Fitting a minibinder to an Acinetobacter DUF551 protein

A protein surface that mixes acids, bases and exposed hydrocarbon poses a problem of placement: a partner must cover the nonpolar parts while giving nearby charges suitable neighbors. The target here, a DUF551 domain-containing protein from the Acinetobacter calcoaceticus/baumannii complex, presented such a surface across its strands, loops and helices.

Target sequence: MTDLNKEREAFLNTFQYYKGRRDIIFSHEHELFMTRSNNPSEIAQKEISNMNSRWDAWLRCAKHRDAELEKAKAQAVPEWISVDDRMPESLRNVLVLIDANPVKNQNQMVAHFIPKFTEEYHGDDDWYDYDEDRGCGYVKEGWYANTAYIGDEYSSYFIEEKVTHWTPLKEASESGAEG

Starting binder, 64 residues: MTDEQRRLPRRVMMAVMRDGAWGASFAQYDAGWAEAERLVESGEAADMSEEELYQRFLAAMEAQ

The predicted pose of the binder on its target:
């Protein structure tokens, strides 16, 4: 997560001492500055101690910043749910992935699932599922993409491609939006 | 060790360096670090004071 080399270079740019670089090395294993000298002067010892105290504070801040950034990124990325794991509530609009590499997010659309024998079909053609017990036709089972909202109704069409994943659409929360 | 687990060994090493282990080699510091890492990863460090860990660090350095 945190790029130690990048942070070390940035830190050193703000901590101007040139002579210390000859006697001071950076240990990546310990994430600390160390002296090459077997017998450093009292001044060098204080300089290294002061440098490491400042570096410790710098590094802790950098790691905290990066952790907060990763948390924010995770909250912004939808949690994709496999249709093989569970299905959404029927007729609820969700964001779907259509037979796509989930990493690319190229085949996303808003859609809802219509279970078999749920919505009556009133079109002029033979495109329906017939329920012998009720004597009427129903919209075919499957996923339907929303294309437009016109007059209190959504215009939608059947998705013939395979829907692989879904995630809930963002809703207004009971207590308001949270970050 | 995780980044969080490294905080205690690092603080101990900083204290040892500050207190002037004059003439200590990198190998000695590495030995001290290895002991602190062992104690943290085994869970023993959770029951130790920072002073106790400091002394274990020094002892490992001196044994090198």
């Amino acid at each position: 997560m945190t790029d130690l080399n990048k942070e070390r270079e940035a830190f050193l740019n703000t901590f101007q001492y040139y002579k210390g670089r000859r006697d001071i090395i950076f240990s990546h294993e310990h994430e600390l500055f160390m002296t090459r000298s077997n017998n450093p002067s009292e001044i060098a010892q204080k300089e290294i101690s002061n440098m490491n105290s400042r570096w410790d504070a710098w590094l802790r801040c950098a790691k905290h910043r990066d952790a907060e950034l990763e948390k924010a990124k995770a909250q912004a990325v939808p949690e994709w749910i496999s249709v093989d794991d569970r299905m959404p509530e029927s007729l609820r609009n969700v964001l779907v992935l259509i037979d796509a590499n989930p990493v690319k997010n190229q085949n996303q659309m808003v859609a809802h699932f219509i279970p078999k024998f749920t919505e009556e079909y009133h079109g002029d053609d033979d495109w329906y599922d017939y329920d012998e017990d009720r004597g009427c036709g129903y919209v075919k089972e499957g996923w339907y993409a929303n294309t437009a909202y016109i007059g209190d109704e959504y215009s939608s069409y059947f998705i013939e491609e395979k829907v692989t994943h879904w995630t809930p659409l963002k809703e207004a929360s009971e207590s308001g939006a949270e970050g | 060790m995780t980044d969080e687990q490294r905080r205690l060994p690092r603080r101990v090493m900083m204290a040892v360096m500050r207190d002037g282990a004059w003439g200590a080699s990198f190998a000695q510091y590495d030995a001290g670090w290895a002991e602190a890492e062992r104690l943290v990863e085994s869970g023993e460090a959770a029951d130790m004071s920072e002073e106790e860990l400091y002394q274990r660090f020094l002892a490992a350095m001196e044994a090198q």

All structures and shifts in binding described here came from computation, and none was checked by experiment.

In the starting model, the binder's first helix laid Met13, Met14 and Met17 over a patch formed by the target's Leu32 and Met34, while binder Arg10 paired with target Glu31 and Asp56. A loop led into a second helix, whose aromatic side chains met target Ile25, His30 and Met34. Each design was compared with the baseline, the best design up to that point.

The first design combined G20L, at the end of the first helix, with Y29F in the second. Binder Gly20 had grazed target Gln45, and Tyr29 had rested on target Met34. Predicted affinity fell, and the pair was discarded. The variant could not be placed reliably on the target, so neither change could be singled out.

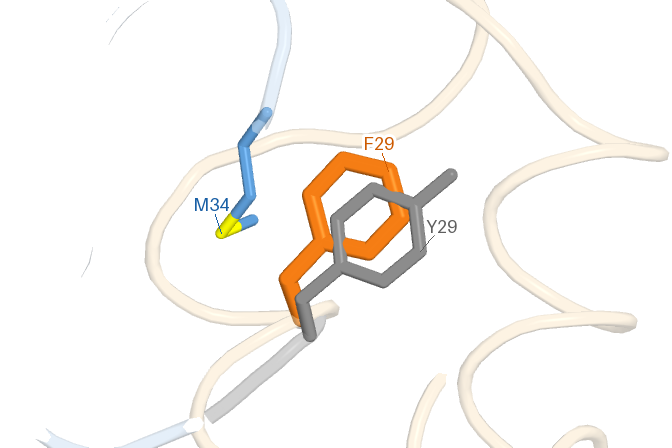
Y29F overlaid on the earlier pose near target Met34, with the old side chain gray, the new one orange and target residues blue. Each close-up shows one of several predicted models, with close polar atoms joined by dashes; the text follows the consensus of the predictions, so the two can differ.

M13L and G20N came next, both in the first helix. Binder Met13 had lain against target His30, Leu32 and Met34, while Gly20 lightly met Gln45. This design was a poorer predicted binder, again with an uncertain pose. Branched leucine may have fitted the patch less well than flexible methionine, but asparagine could equally have been responsible.

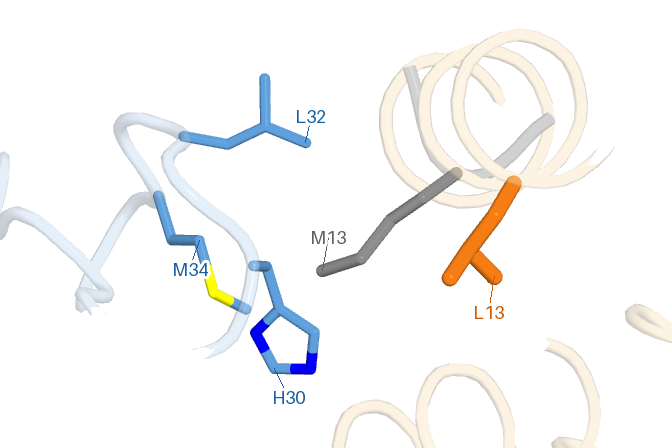
M13L overlaid on the earlier pose, with target His30, Leu32 and Met34.

Four changes were then made together: P9M, W22R, Y29F and E37K. Binder Pro9 and Glu37 had no lasting partners, Trp22 in the loop covered target Pro40 and Gln45, and Tyr29 touched Met34. The set was predicted to stabilize the complex and became the baseline. Binder Lys37 formed a salt bridge with target Glu29, to which Trp33 now hydrogen-bonded. Phe29 kept the Met34 contact, while Met9 and Arg22 found no consistent partner. Turning an acid into a base near Glu29 plausibly helped, although this design could not apportion the credit.

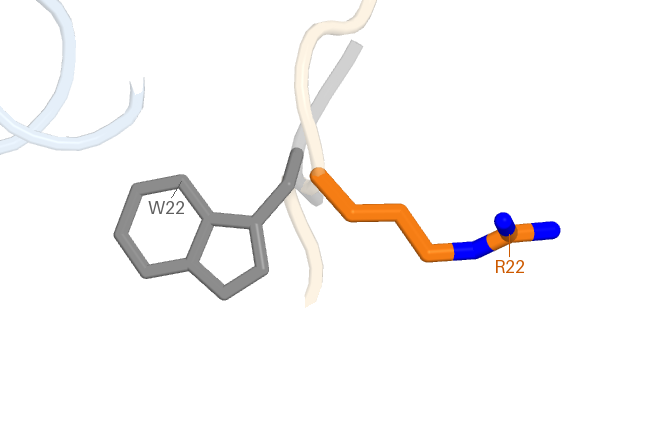
W22R with the old binder overlaid on the new pose and no target residue close enough to draw.

D3E lengthened an acid near the binder's amino terminus, where Asp3 had formed a salt bridge with target Lys63. The change was computed to be favorable and was kept. Glu3 retained the bridge and also lay against the lysine, suggesting that the extra methylene allowed a closer fit.

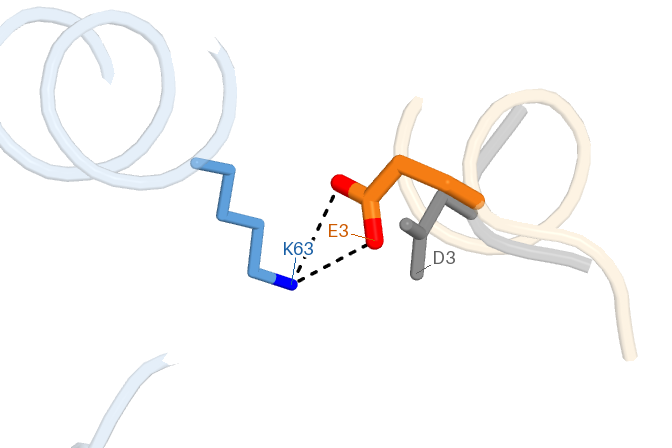
D3E beside target Lys63.

R7A shortened a first-helix side chain that had leaned on target Arg60 despite their shared positive charge. Predicted affinity dropped, and Arg7 stayed. Alanine made no sustained contact, so the lost packing apparently outweighed any relief from repulsion.

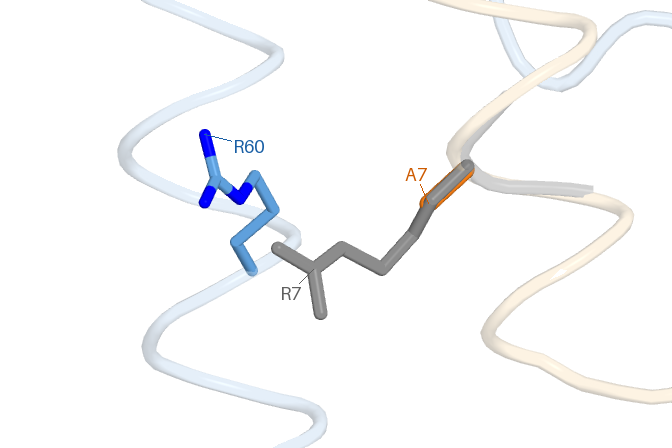
R7A beside target Arg60.

G20Y and A21G altered the junction of the first helix and the loop. In this baseline, binder Gly20 had no regular partner and Ala21 just reached target Gln45. The pair was expected to enhance affinity and was carried forward. Tyr20 made no persistent contact, and Gly21 only skimmed target Asn38, Pro40 and Gln45. However, binder Met17 and Arg18 gained backbone hydrogen bonds with Gln45, and Arg22 bonded to the backbone of Pro40, while Met13 and Phe26 left Met34. The benefit may have come from reseating the loop.

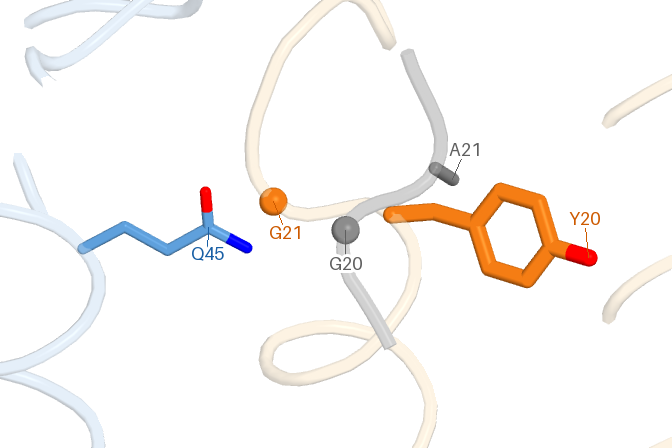
G20Y and A21G near target Gln45, with the old binder overlaid on the new pose.

R6K exchanged one base for another in the first helix, where Arg6 lay at the fringe of target Glu31 and Lys63. Predicted affinity was essentially unchanged, and arginine was retained. Lys6 formed a salt bridge with Glu31, but binder Arg18 and Arg22 lost their new hydrogen bonds. Either base seemed acceptable here.

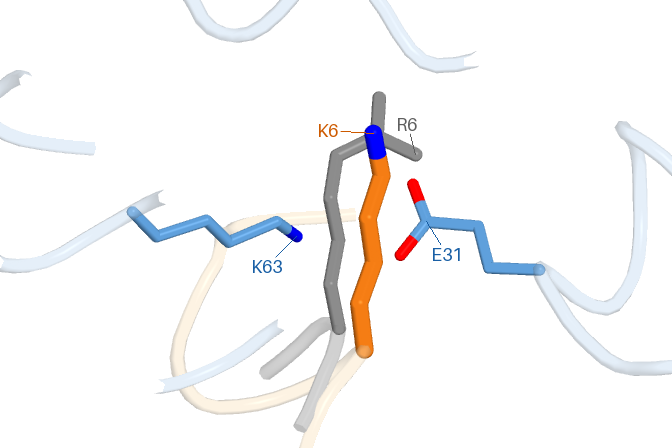
R6K with target Glu31 and Lys63.

R7H returned to the binder arginine that rested against target Arg60. The result was a better predicted binder and the new baseline. His7 preserved that packing and added a hydrogen bond to target Asp56. A largely neutral side chain probably supplied the contact that alanine lacked without arginine's repulsion.

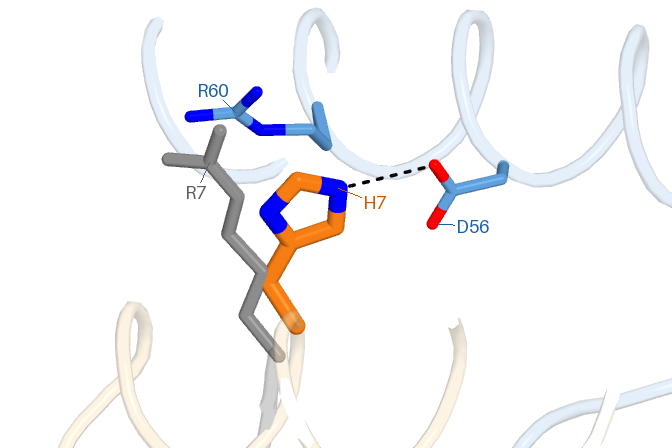
R7H with target Asp56 and Arg60.

In the loop, R22N replaced an arginine that hydrogen-bonded to the backbone of target Pro40 and lay along Pro40, Glu42 and Gln45. The change was expected to reduce affinity and was dropped. Asn22 engaged only Gln45, through packing and a backbone hydrogen bond. It was presumably too short to span the same surface, and offered no positive charge near Glu42.

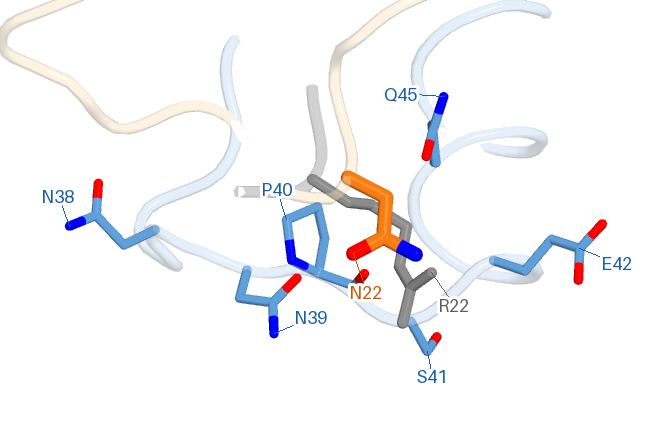
R22N with target Pro40, Glu42, Gln45 and their neighbors.

H7Q replaced the binder histidine that contacted target Asp56 and Arg60. Predicted affinity held about level, and His7 remained. Gln7 merely brushed Arg60, while contacts shifted elsewhere around target Met34 and the binder's loop. The bond to Asp56 thus appeared dispensable; an uncharged polar side chain of moderate size may have been enough.

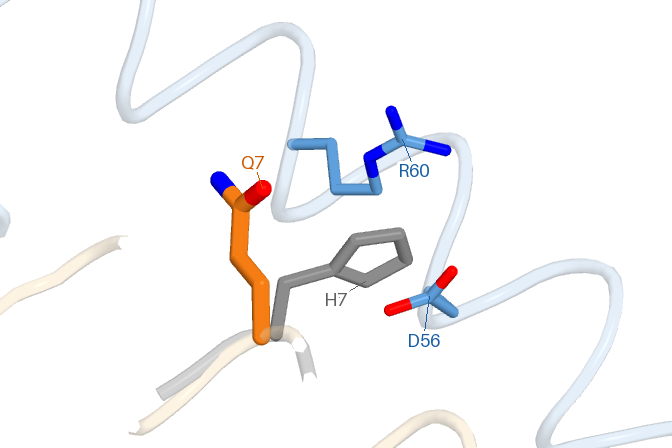
H7Q with target Asp56 and Arg60.

Y20Q removed a binder ring that made only glancing contact with target Gln45. This was computed to be unfavorable, so tyrosine stayed. Gln20 had no stable partner, and although binder Phe26 picked up target Arg36, the contacts did not explain the decline.

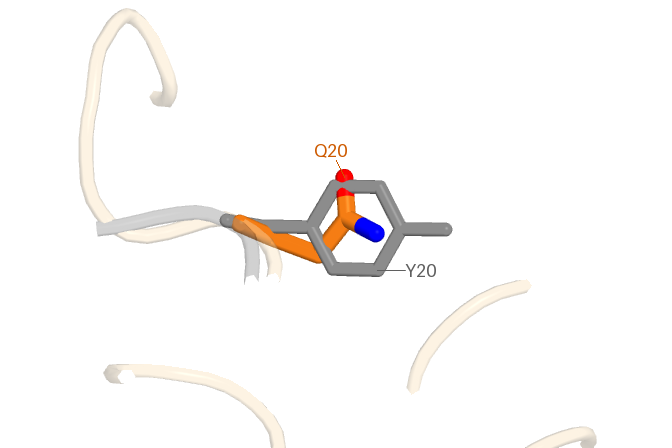
Y20Q, with no target residue near enough to draw.

G21W put a large ring in the binder's loop, where glycine had skimmed target Asn38, Pro40 and Gln45. Predicted affinity hardly moved, and the change was not adopted. Yet Trp21 lay against target Met34, Asn38 and Pro40 and hydrogen-bonded to Thr35 and the backbone of Ser37. The cost of burying polar groups or constraining the loop may have canceled these gains.

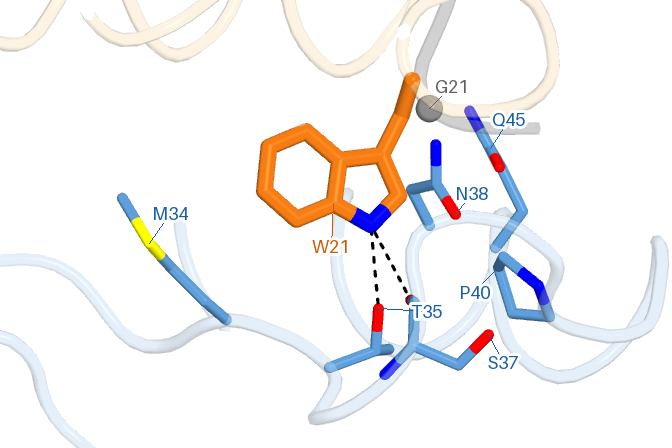
G21W with target Met34, Thr35, Ser37, Asn38, Pro40 and Gln45.

R22Y placed an aromatic residue where the binder's arginine had reached target Pro40, Glu42 and Gln45. It was predicted to destabilize the complex greatly and was rejected. Tyr22 touched Pro40 and Gln45 but lost Glu42 and the hydrogen bond to Pro40, while binder Met17 and Arg18 lost their bonds with Gln45. Together with the asparagine result, this suggested that a long, flexible base suited the loop better than bulk alone.

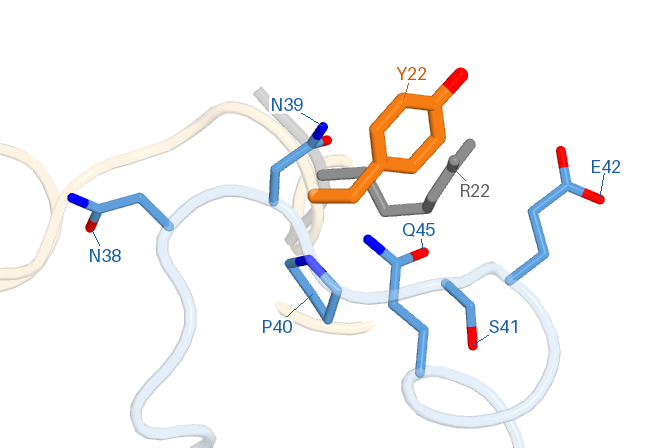
R22Y with target Pro40, Glu42, Gln45 and their neighbors.

R6Y changed binder Arg6, which in the current baseline formed a salt bridge with target Glu31. Predicted affinity fell sharply, and arginine was kept. No dependable pose emerged. Since lysine had been tolerated, loss of positive charge beside the acid was a reasonable suspect.

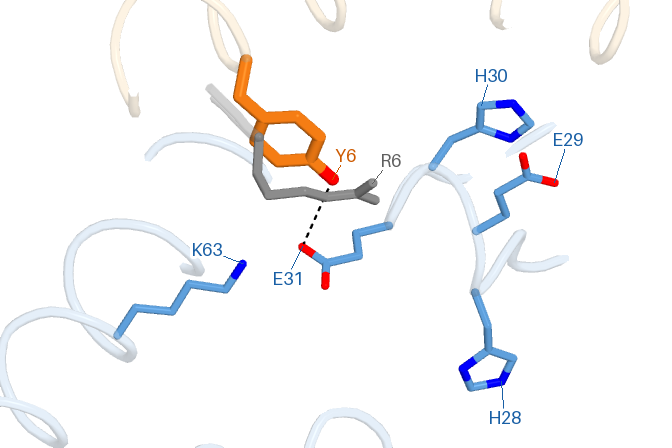
R6Y with target His28, Glu29, His30, Glu31 and Lys63.

K37A truncated the second-helix lysine that paired with target Glu29. The design was a far poorer predicted binder and was set aside. Ala37 had no steady partner, and binder Trp33 also lost its hydrogen bond to Glu29. This single change supported a role for Lys37 in the earlier set of four, probably in holding the second helix against that acid.

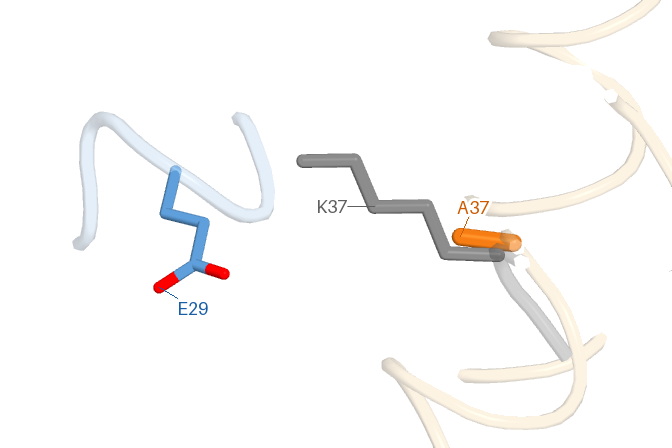
K37A beside target Glu29.

E4T and R6L together replaced two charged binder residues, Glu4 having bridged to target Arg60 and Arg6 to Glu31. The pair was expected to reduce affinity severely and was not kept. Its pose was unresolved. Removing two salt bridges was a plausible cause, consistent with R6Y, but their separate costs remained unknown.

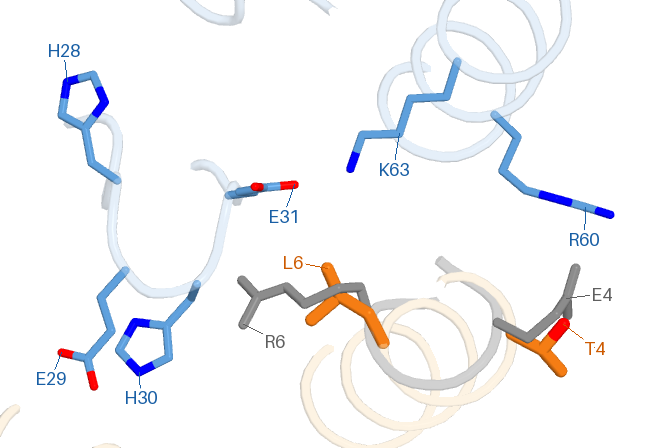
E4T and R6L with target Glu31, Arg60, Lys63 and neighboring residues.

Y20L substituted an aliphatic side chain for the binder tyrosine at the edge of target Gln45. Predicted affinity rose, and the change was kept. Leu20 itself still only grazed Gln45. Elsewhere, binder Met13 regained target Met34 and Met14 made a backbone hydrogen bond with Ser49, while Met17 left Met34 and Arg6 lost its bridge to Glu31. The effect was probably indirect, through the seating of the helix. G20L and Y29F, unfavorable together at the outset, now coexisted in the baseline, showing how much the surrounding sequence could matter.

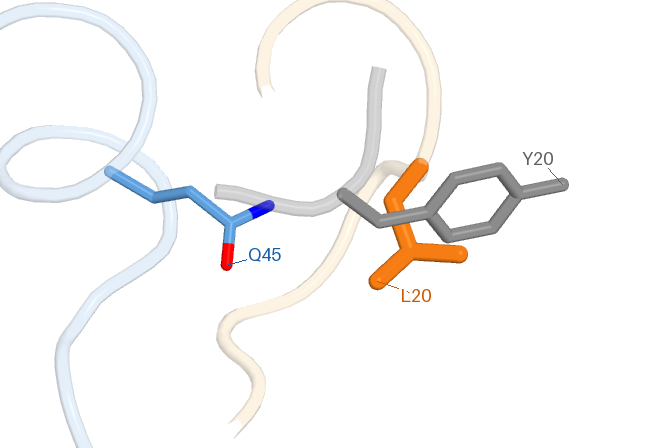
Y20L near target Gln45, with the old binder overlaid on the new pose.

This design was the best overall, a far better predicted binder than the start, with a confidently modelled interface. It carried D3E, R7H, P9M, G20L, A21G, W22R, Y29F and E37K.

Final sequence: MTEEQRHLMRRVMMAVMRDLGRGASFAQFDAGWAEAKRLVESGEAADMSEEELYQRFLAAMEAQ

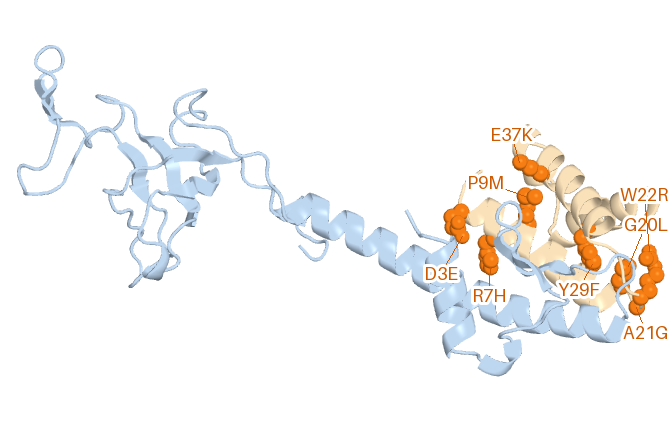
The final complex, with the target pale blue, the binder pale orange and side chains differing from the start as orange spheres.

The predictions favored a nonpolar center bordered by matched charges. Binder Met13, Met14, Phe26 and Trp33 covered target Ile25, His30, Leu32 and Met34, and Arg10 paired with Glu31 and Asp56, although none of these binder residues was tested alone. Around them, the models preferred glutamate at binder position 3 for target Lys63, lysine at 37 for Glu29, and histidine or glutamine at 7 facing Arg60. They also favored a base at 6, even though its salt bridge came and went. Near target Gln45, where the final hydrogen bonds involved the binder's backbone, leucine at 20 and arginine at 22 fared best, while added bulk at 21 brought no predicted gain. The choices to avoid, on these predictions, were alanine at 7 or 37, tyrosine at 6, glutamine at 20, and asparagine or tyrosine at 22.